# Side-chain requirements of a minibinder for a cyanobacterial rhodanese domain-containing protein

An exposed β-strand offers a binder backbone hydrogen bonds, but water satisfies those groups too, so a partner must also suit the side chains around them. The site on this target, a rhodanese domain-containing protein from Cyanobacteriota, centres on such a strand, where an acidic residue sits among aliphatic and aromatic ones. The chemical problem is to cover the nonpolar surface while accommodating the charge.

Target sequence: MVIFSKFISNFIPIPEPIQNKSNVGHLKQRLDWGEPALTIIDVRTRKLFNISHIRGSISMPMDEPAERTLASLEASRDIYVYAETDEQTAVAVDKLHKAGYQNVSELIGGLTAWKRAKYPIEGWWSMSEKKG

Starting minibinder, 93 residues: MTIVKYKATRLRLESDYSDEEAPAGQDIAVEVDGDDAILSVEYKGKNIRVEISLEWARAIIANDEEQGVGATYEDEDGDYVLMELEMIKISSQ

Co-folded model of the target and the binder:
Amino acid sequence: MVIFSKFISNFIPIPEPIQNKSNVGHLKQRLDWGEPALTIIDVRTRKLFNISHIRGSISMPMDEPAERTLASLEASRDIYVYAETDEQTAVAVDKLHKAGYQNVSELIGGLTAWKRAKYPIEGWWSMSEKKG
Amino acid sequence: MTIVKYKATRLRLESDYSDEEAPAGQDIAVEVDGDDAILSVEYKGKNIRVEISLEWARAIIANDEEQGVGATYEDEDGDYVLMELEMIKISSQ
């Protein structure tokens, strides 16, 4: 009987804090709820980003200077990162942590896992760029 | 308000339930109205509409070469459909 009197406080949905690693379903759920202040960073090359990327992600290639992109991001934002591989993602996340970004998560499986789940993507390209 | 028209050189629509390669020649428009931008495709009597960023729309409009767009939209049943579109700008007279 006493246990049920505490049930009310557990009924209020409280957003989970961002974790160090996230699967694509977790990110999709947060996006579907319309949570503000989420940022998705694609650290793959700009060519790969242009061809196909997670809808709403921003391009910050590891092989390019990132200072301007980072300057537009508050350090307290929840940031999801993906690269071509999970190993590369972990490197990118470590760099962001060292740059003072607090809430950074590896998106496990990256774009490949996202596509496998049939979650929304976008891209655009010139025909010469796709050939090359 | 800006509207730029294109013709499809390739249109593929893929979902869990179908994979369809459409004939070329579908009518396409990119519409920019303030901060909003839409890419639309006329196909089988339907107008497929995809919201795109203003940055995307500006880049598409600025490019006069044949170009491609891959985008996911929700159909009437709420299912995701991946659209792969290749297109070229229509010359206006």

All structures and binding outcomes here are computational predictions, and none has been measured.

In the starting model, binder strand 6 pairs with the target strand: Gly68, Gly70 and Thr72 form backbone hydrogen bonds with target Trp125, Gly123 and Ile121, respectively. Binder helix 1 and strand 7 add side-chain contacts. Each mutant is made from and compared with the template, meaning the best design so far, and mutations always refer to the binder.

## W56F, Q67P and V69Y

Trp56, in helix 1, rests against target Glu122, Gly123 and Trp124. In strand 6, Gln67 grazes target Trp125 to Met127, and Val69 grazes target Gly123 to Trp125. The mutant combining W56F, Q67P and V69Y ranks worse and is set aside. Its binding mode cannot be modelled reliably. Proline lacks an amide hydrogen and may disturb the strand, but the three effects cannot be separated.

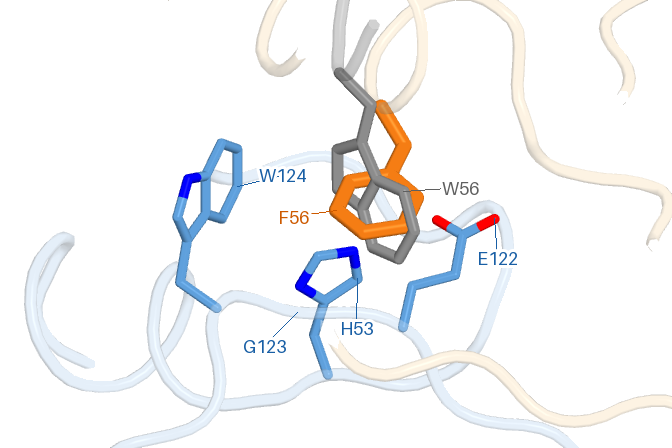
W56F beside target His53, Glu122, Gly123 and Trp124, with the old side chain in gray, the new one in orange and target residues in blue. Each close-up shows one of several predicted models, with close polar atoms joined by dashes; some don't hold up in repeat predictions, and the text doesn't count them.

## V69Y and Y80I

V69Y enlarges the same peripheral valine, while Y80I replaces a strand 7 tyrosine that hydrogen-bonds to target Lys28 and lies against both that lysine and target Pro120. The pair is predicted to be harmful. No dependable complex emerges, so the loss of the tyrosine's ring and hydroxyl is only one possible cause.

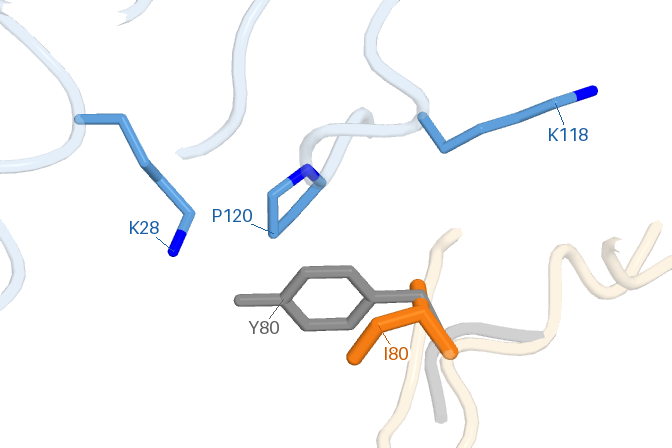
Y80I, overlaid on the template's pose, with target Lys28, Lys118 and Pro120.

## Q67R

Q67R alone puts a positive charge where Gln67 lightly contacts target Trp125, Ser126 and Met127. The mutant comes out behind in the prediction, leaving the starting design as the template. Its placement on the target is too uncertain for contacts to explain the result.

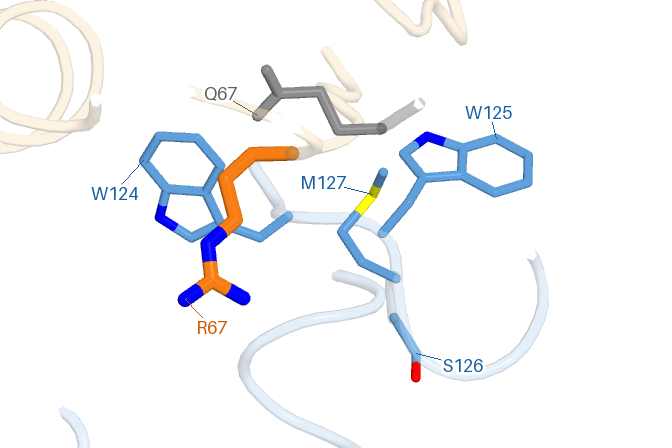
Q67R with target Trp124, Trp125, Ser126 and Met127.

## E55D and G70V

E55D shortens a helix 1 residue that has no consistent target contact. G70V adds a side chain in strand 6, where Gly70 offers only backbone pairing with target Gly123. This mutant is predicted to bind far more tightly and becomes the template.

Val70 keeps the pairing and nestles against target Ile121, Glu122, Gly123 and Trp125. Elsewhere, binder Gln67 gains contact with target Trp124, and binder Asp16 leaves target Lys118. Since Asp55 still has no consistent partner, valine is the likelier contributor: its β-branched side chain favors strand geometry and covers nonpolar surface. Neither mutation is tested alone, however.

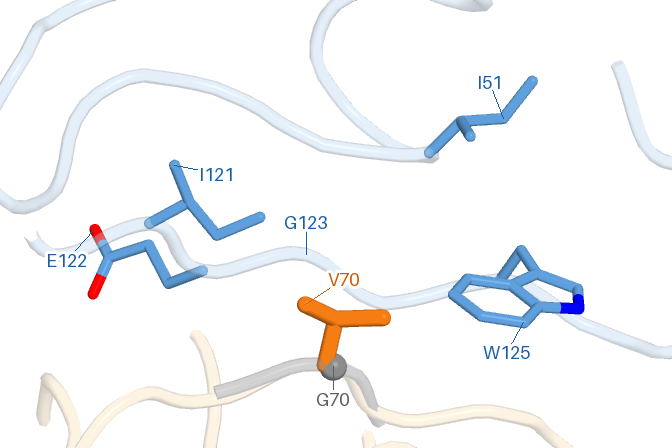
G70V with target Ile51, Ile121, Glu122, Gly123 and Trp125.

## A71K

Ala71, in strand 6, scarcely reaches target Ile121 and Glu122. A71K is predicted to be beneficial and is carried forward. Lys71 forms a salt bridge with target Glu122, which plausibly outweighs what is lost: the contacts of binder Asn63 and Gln67 against target Trp124, and a backbone hydrogen bond from binder Thr72 to target Arg55.

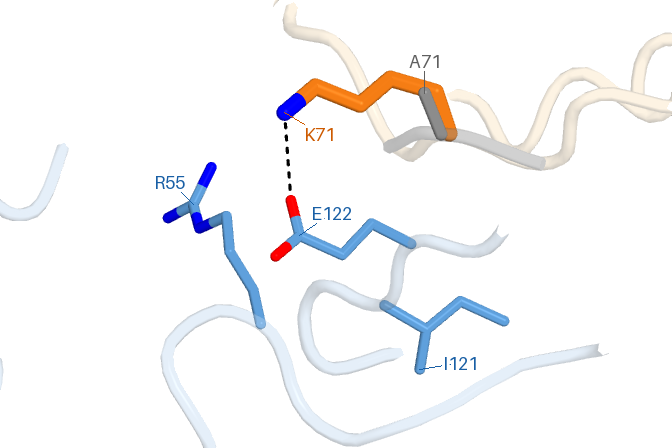
A71K with target Arg55, Ile121 and Glu122.

## W56V

W56V removes the large indole that lies over target Glu122 and Gly123 in this template. The mutant ranks far worse and cannot be placed on the target with confidence. With Lys71 and Gln67 present, valine may be unable to replace the support that tryptophan gives helix 1.

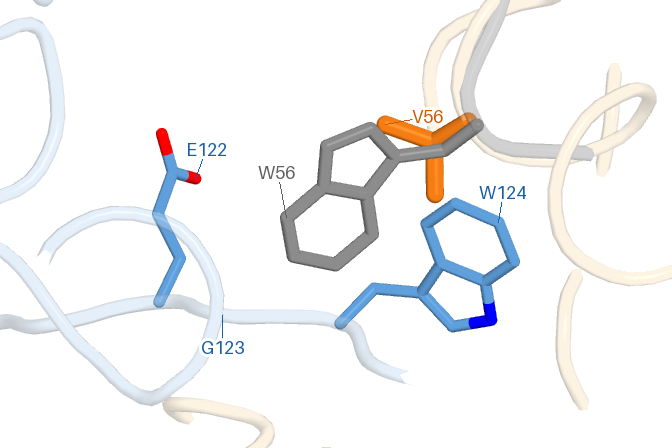
W56V, overlaid on the template's pose, with target Glu122, Gly123 and Trp124.

## W56V and A59G

Here W56V is joined by A59G, which removes a helix 1 methyl group that touches target Trp124. The combination is predicted to be strongly deleterious, again without a reliable binding mode. Glycine could loosen the helix, but W56V alone already causes a large drop, so any added cost is unknown.

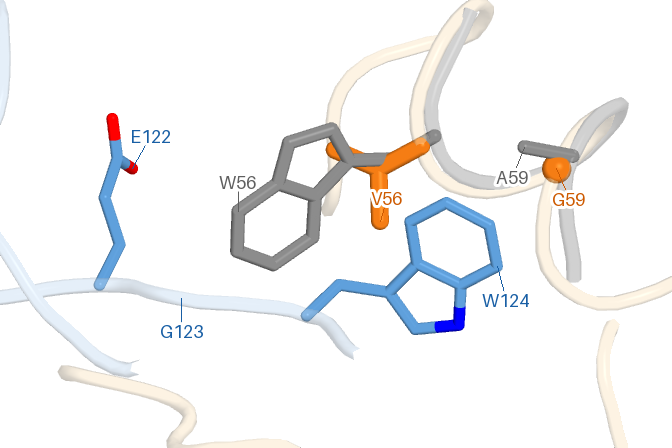
W56V and A59G, overlaid on the template's pose, with target Glu122, Gly123 and Trp124.

## Q67R and K71A

In the template, Gln67 hydrogen-bonds to target Trp124 and Lys71 pairs with target Glu122. With Q67R and K71A, the design falls far behind in the prediction.

Arg67 lies against target Trp124 and Ser126, and Ala71 only brushes target Ile121. Binder Ser53 picks up hydrogen bonds to target Glu122, but the salt bridge is gone, as are hydrogen bonds from binder Glu65 and Glu66 to target Ser128 and Met127. These losses may together account for the decline.

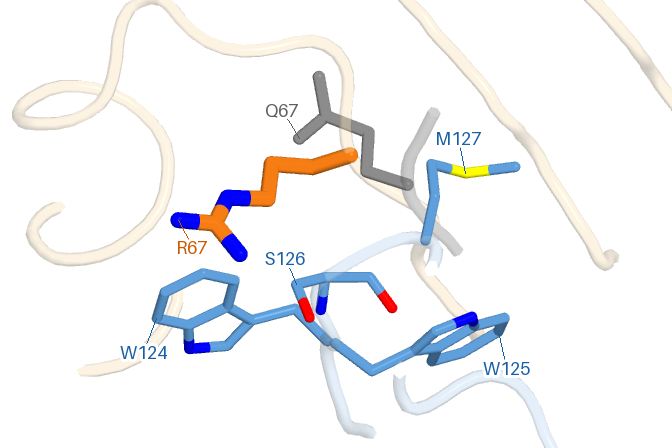
Q67R alongside target Trp124 through Met127.

## Y80N and E86D

Y80N and E86D both shorten strand 7 side chains: Tyr80 covers target Lys28 and Pro120, and Glu86 meets target Met127. Binding is predicted to be much weaker. Asp86 keeps the methionine contact, whereas Asn80 retains only a marginal one with the proline. This points to the missing aromatic ring, although the mutant does not isolate it.

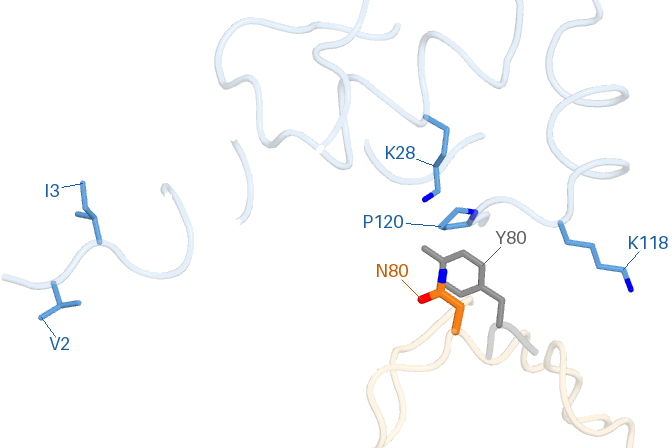
Y80N with target Val2, Ile3, Lys28, Lys118 and Pro120.

## W56V, K71A and L82N

W56V and K71A replace the tryptophan and lysine that engage target Glu122, while L82N replaces a strand 7 leucine resting on target Ile121. The set is predicted to be roughly neutral, and the template is unchanged.

Val56 contacts target Glu122 and Trp124, binder Ser53 hydrogen-bonds to that glutamate, and Asn82 only skims target Lys118 and Ile121. Given the large penalty for W56V alone, the effect of valine appears to depend on its companions, perhaps on having alanine at position 71.

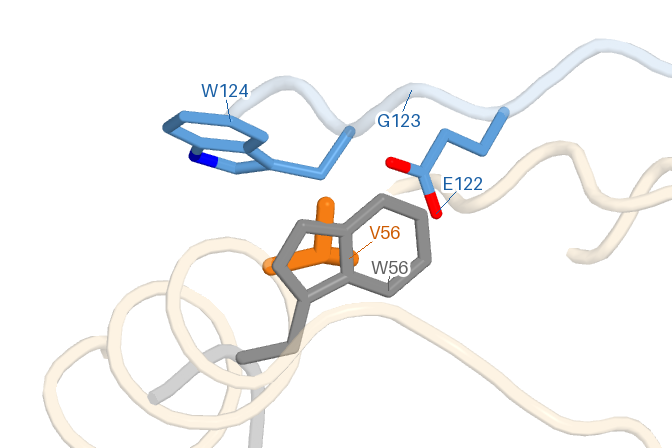
W56V with target Glu122, Gly123 and Trp124.

## L82S

L82S changes only the leucine that covers target Ile121. The mutant ranks worse and is not kept. Ser82 hardly reaches the isoleucine, suggesting that a small polar side chain gives up useful hydrophobic contact. Asparagine may carry a similar cost in the preceding mutant, masked by the other mutations.

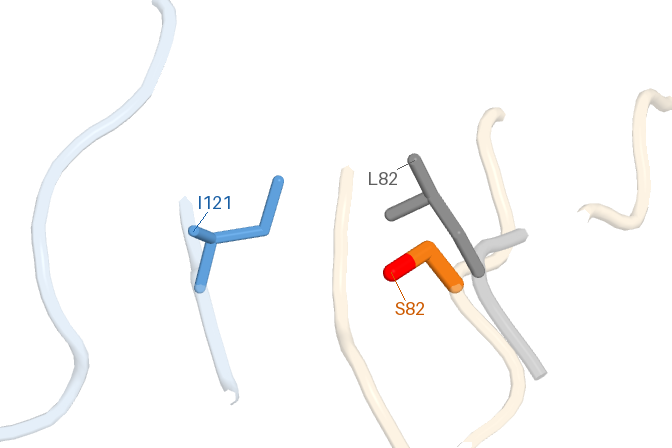
L82S with target Ile121.

## W56V, Q67R and K71A

W56V, Q67R and K71A replace the indole over target Glu122 and Gly123, the glutamine bonded to target Trp124 and the lysine paired with target Glu122. Together they come out ahead in the prediction, giving a new template that also retains Asp55 and Val70.

Val56 sits against target Glu122 and Trp124, while Arg67 and Ala71 make only glancing contacts. Binder Ser53 hydrogen-bonds to target Glu122 through backbone and side chain, and binder Glu65 bonds to target Ser126.

The mutations are not additive: W56V and the Q67R/K71A pair each rank far worse on the same template. Nor are the Ser53 bonds sufficient, since that pair also has them. One reading is that valine lets helix 1 seat well once Lys71 no longer occupies the glutamate.

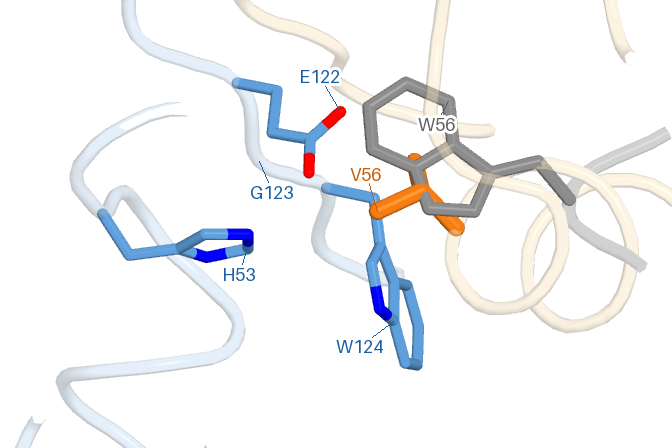
W56V with target His53, Glu122, Gly123 and Trp124.

## I60M and L82F

Ile60, in helix 1, leans on target Trp124, and Leu82 on target Ile121. Introducing I60M and L82F is predicted to be harmful.

Phe82 spreads across target Lys118, Tyr119 and Ile121, but Met60 largely withdraws from the tryptophan, and binder Ser53 and Val56 lose their hold on target Glu122. The broader contact on strand 7 apparently fails to offset the losses around helix 1, which either mutation could cause.

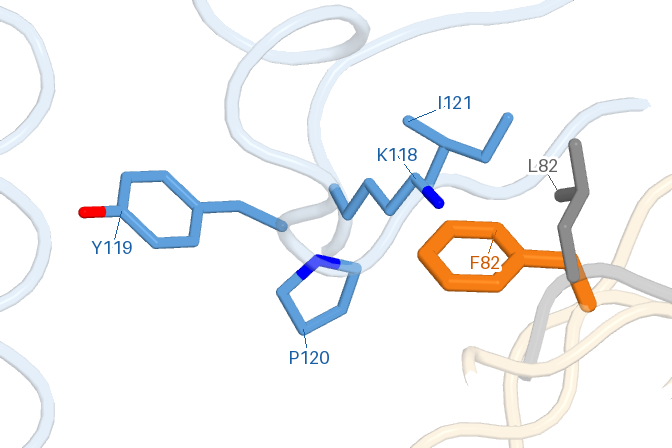
L82F with target Lys118, Tyr119, Pro120 and Ile121.

## I52N

I52N makes a loop residue polar at a position with only faint contact to target Glu122. The mutant is predicted to bind far more weakly. Asn52 is equally peripheral, so its direct contacts do not explain the drop. Binder Glu65 loses its bond to target Ser126 and binder Val70 its contact with target Glu122, hinting that isoleucine supports the binder's own shape.

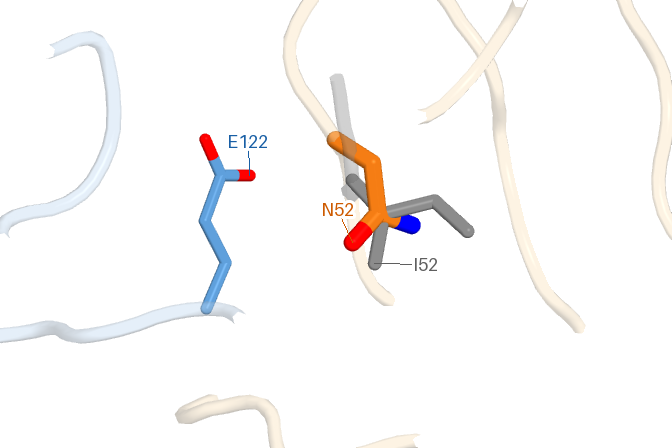
I52N with target Glu122.

## A59Y

A59Y puts an aromatic ring where the methyl group of Ala59 meets target Trp124. It ranks far worse. Tyr59 still touches the tryptophan, but binder Ile60 no longer does, so the ring probably crowds a spot where alanine allows helix 1 to approach closely.

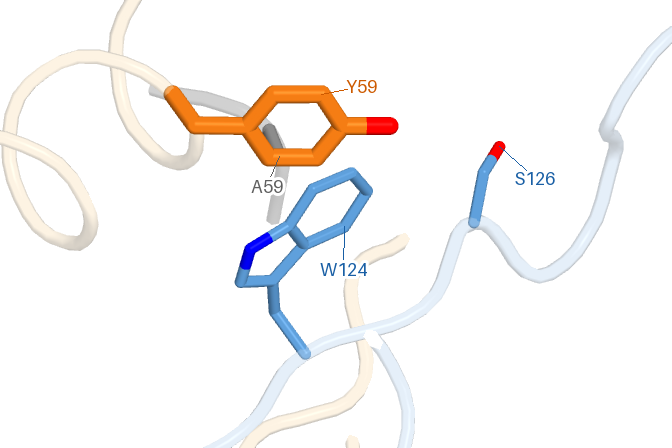
A59Y with target Trp124 and Ser126.

## S53A, G68L and Y80L

S53A removes the loop hydroxyl bonded to target Glu122, G68L adds bulk where the backbone pairs with target Trp125, and Y80L replaces the tyrosine engaging target Lys28 and Pro120. The combination is predicted to be highly deleterious. No trustworthy arrangement of the complex results, and any of the three mutations could be responsible.

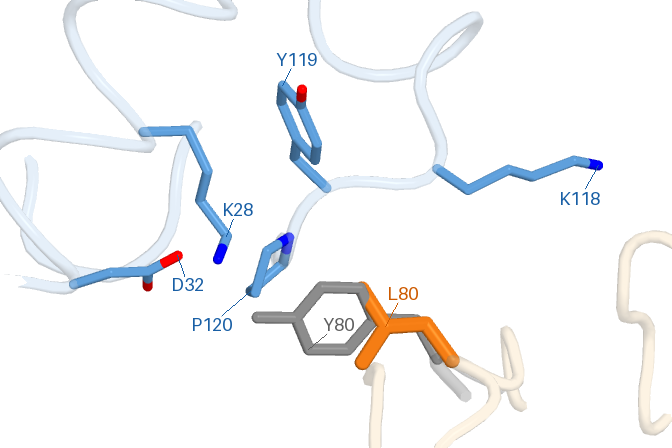
Y80L, overlaid on the template's pose, with target Lys28, Asp32, Lys118, Tyr119 and Pro120.

## G68W, V69Y and V70I

G68W, V69Y and V70I enlarge consecutive strand 6 residues. Gly68 pairs with target Trp125, Val69 skirts target Gly123 to Trp125, and Val70 pairs with target Gly123 while also contacting target Glu122 and Trp125. The prediction puts this mutant far behind.

Trp68 and Ile70 keep their backbone pairing, Trp68 and Tyr69 gain contact with the target's tryptophans, and binder Glu51 forms a salt bridge with target Arg55. However, Ile70 touches only target Gly123, binder Glu66 detaches from target Met127, and binder Thr72 loses target Pro120. Added bulk in the middle of the strand may pry its ends away.

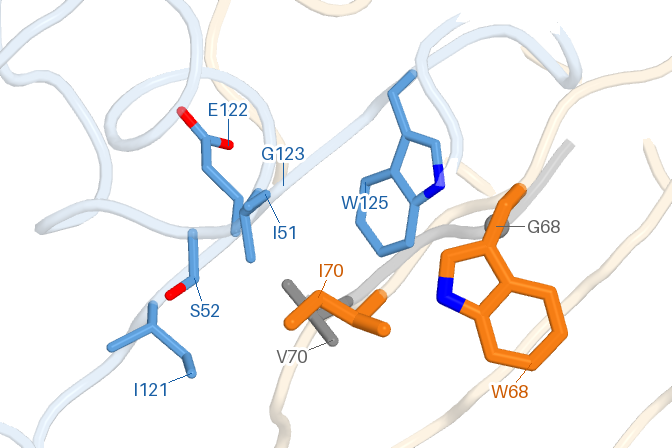
V70I and G68W with target Ile51, Ser52, Ile121, Glu122, Gly123 and Trp125.

## The design with E55D, W56V, Q67R and G70V

The best design of the series carries E55D, W56V, Q67R and G70V, with position 71 back at alanine. It ranks far better than the start, and its interface is predicted with confidence.

Final sequence: MTIVKYKATRLRLESDYSDEEAPAGQDIAVEVDGDDAILSVEYKGKNIRVEISLDVARAIIANDEERGVVATYEDEDGDYVLMELEMIKISSQ

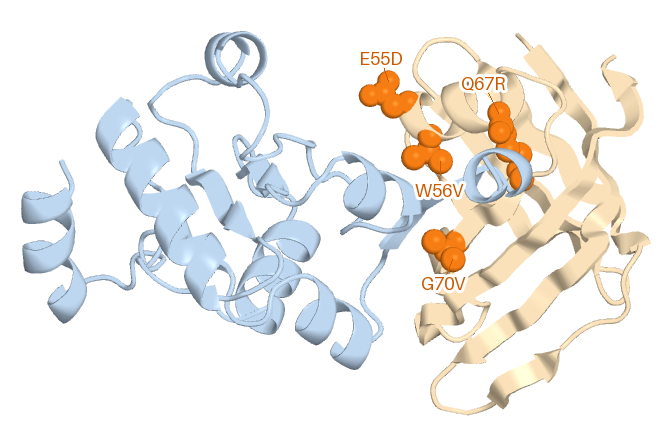
The whole final complex, with the target in pale blue, the binder in pale orange and side chains that differ from the start as orange spheres.

## What the target wants from a binder

The predictions favor backbone pairing from binder positions 66, 68, 70 and 72 to target Met127, Trp125, Gly123 and Ile121. Compact side chains suit this stretch, with glycine at 68 and valine at 70. On strand 7, they favor tyrosine at 80 against target Lys28 and Pro120, and leucine at 82 against target Ile121. On helix 1, alanine at 59 and isoleucine at 60 cover target Trp124.

Target Glu122 is best given a polar partner, chosen together with the surrounding residues. Binder Lys71 serves alongside Trp56 and Gln67, while the higher-ranked arrangement uses Ser53 alongside Val56, Arg67 and Ala71. Partial exchanges between the two can rank far below either.

The predictions disfavor a bulky ring at binder position 59, asparagine in place of the hydrophobic Ile52, and serine at 82. Large residues at 68 or 69, proline at 67 and replacements of Tyr80 also look unfavorable, although that evidence comes only from combined mutations. Added contacts are not favored when they come at the cost of the existing strand pairing or helix contacts.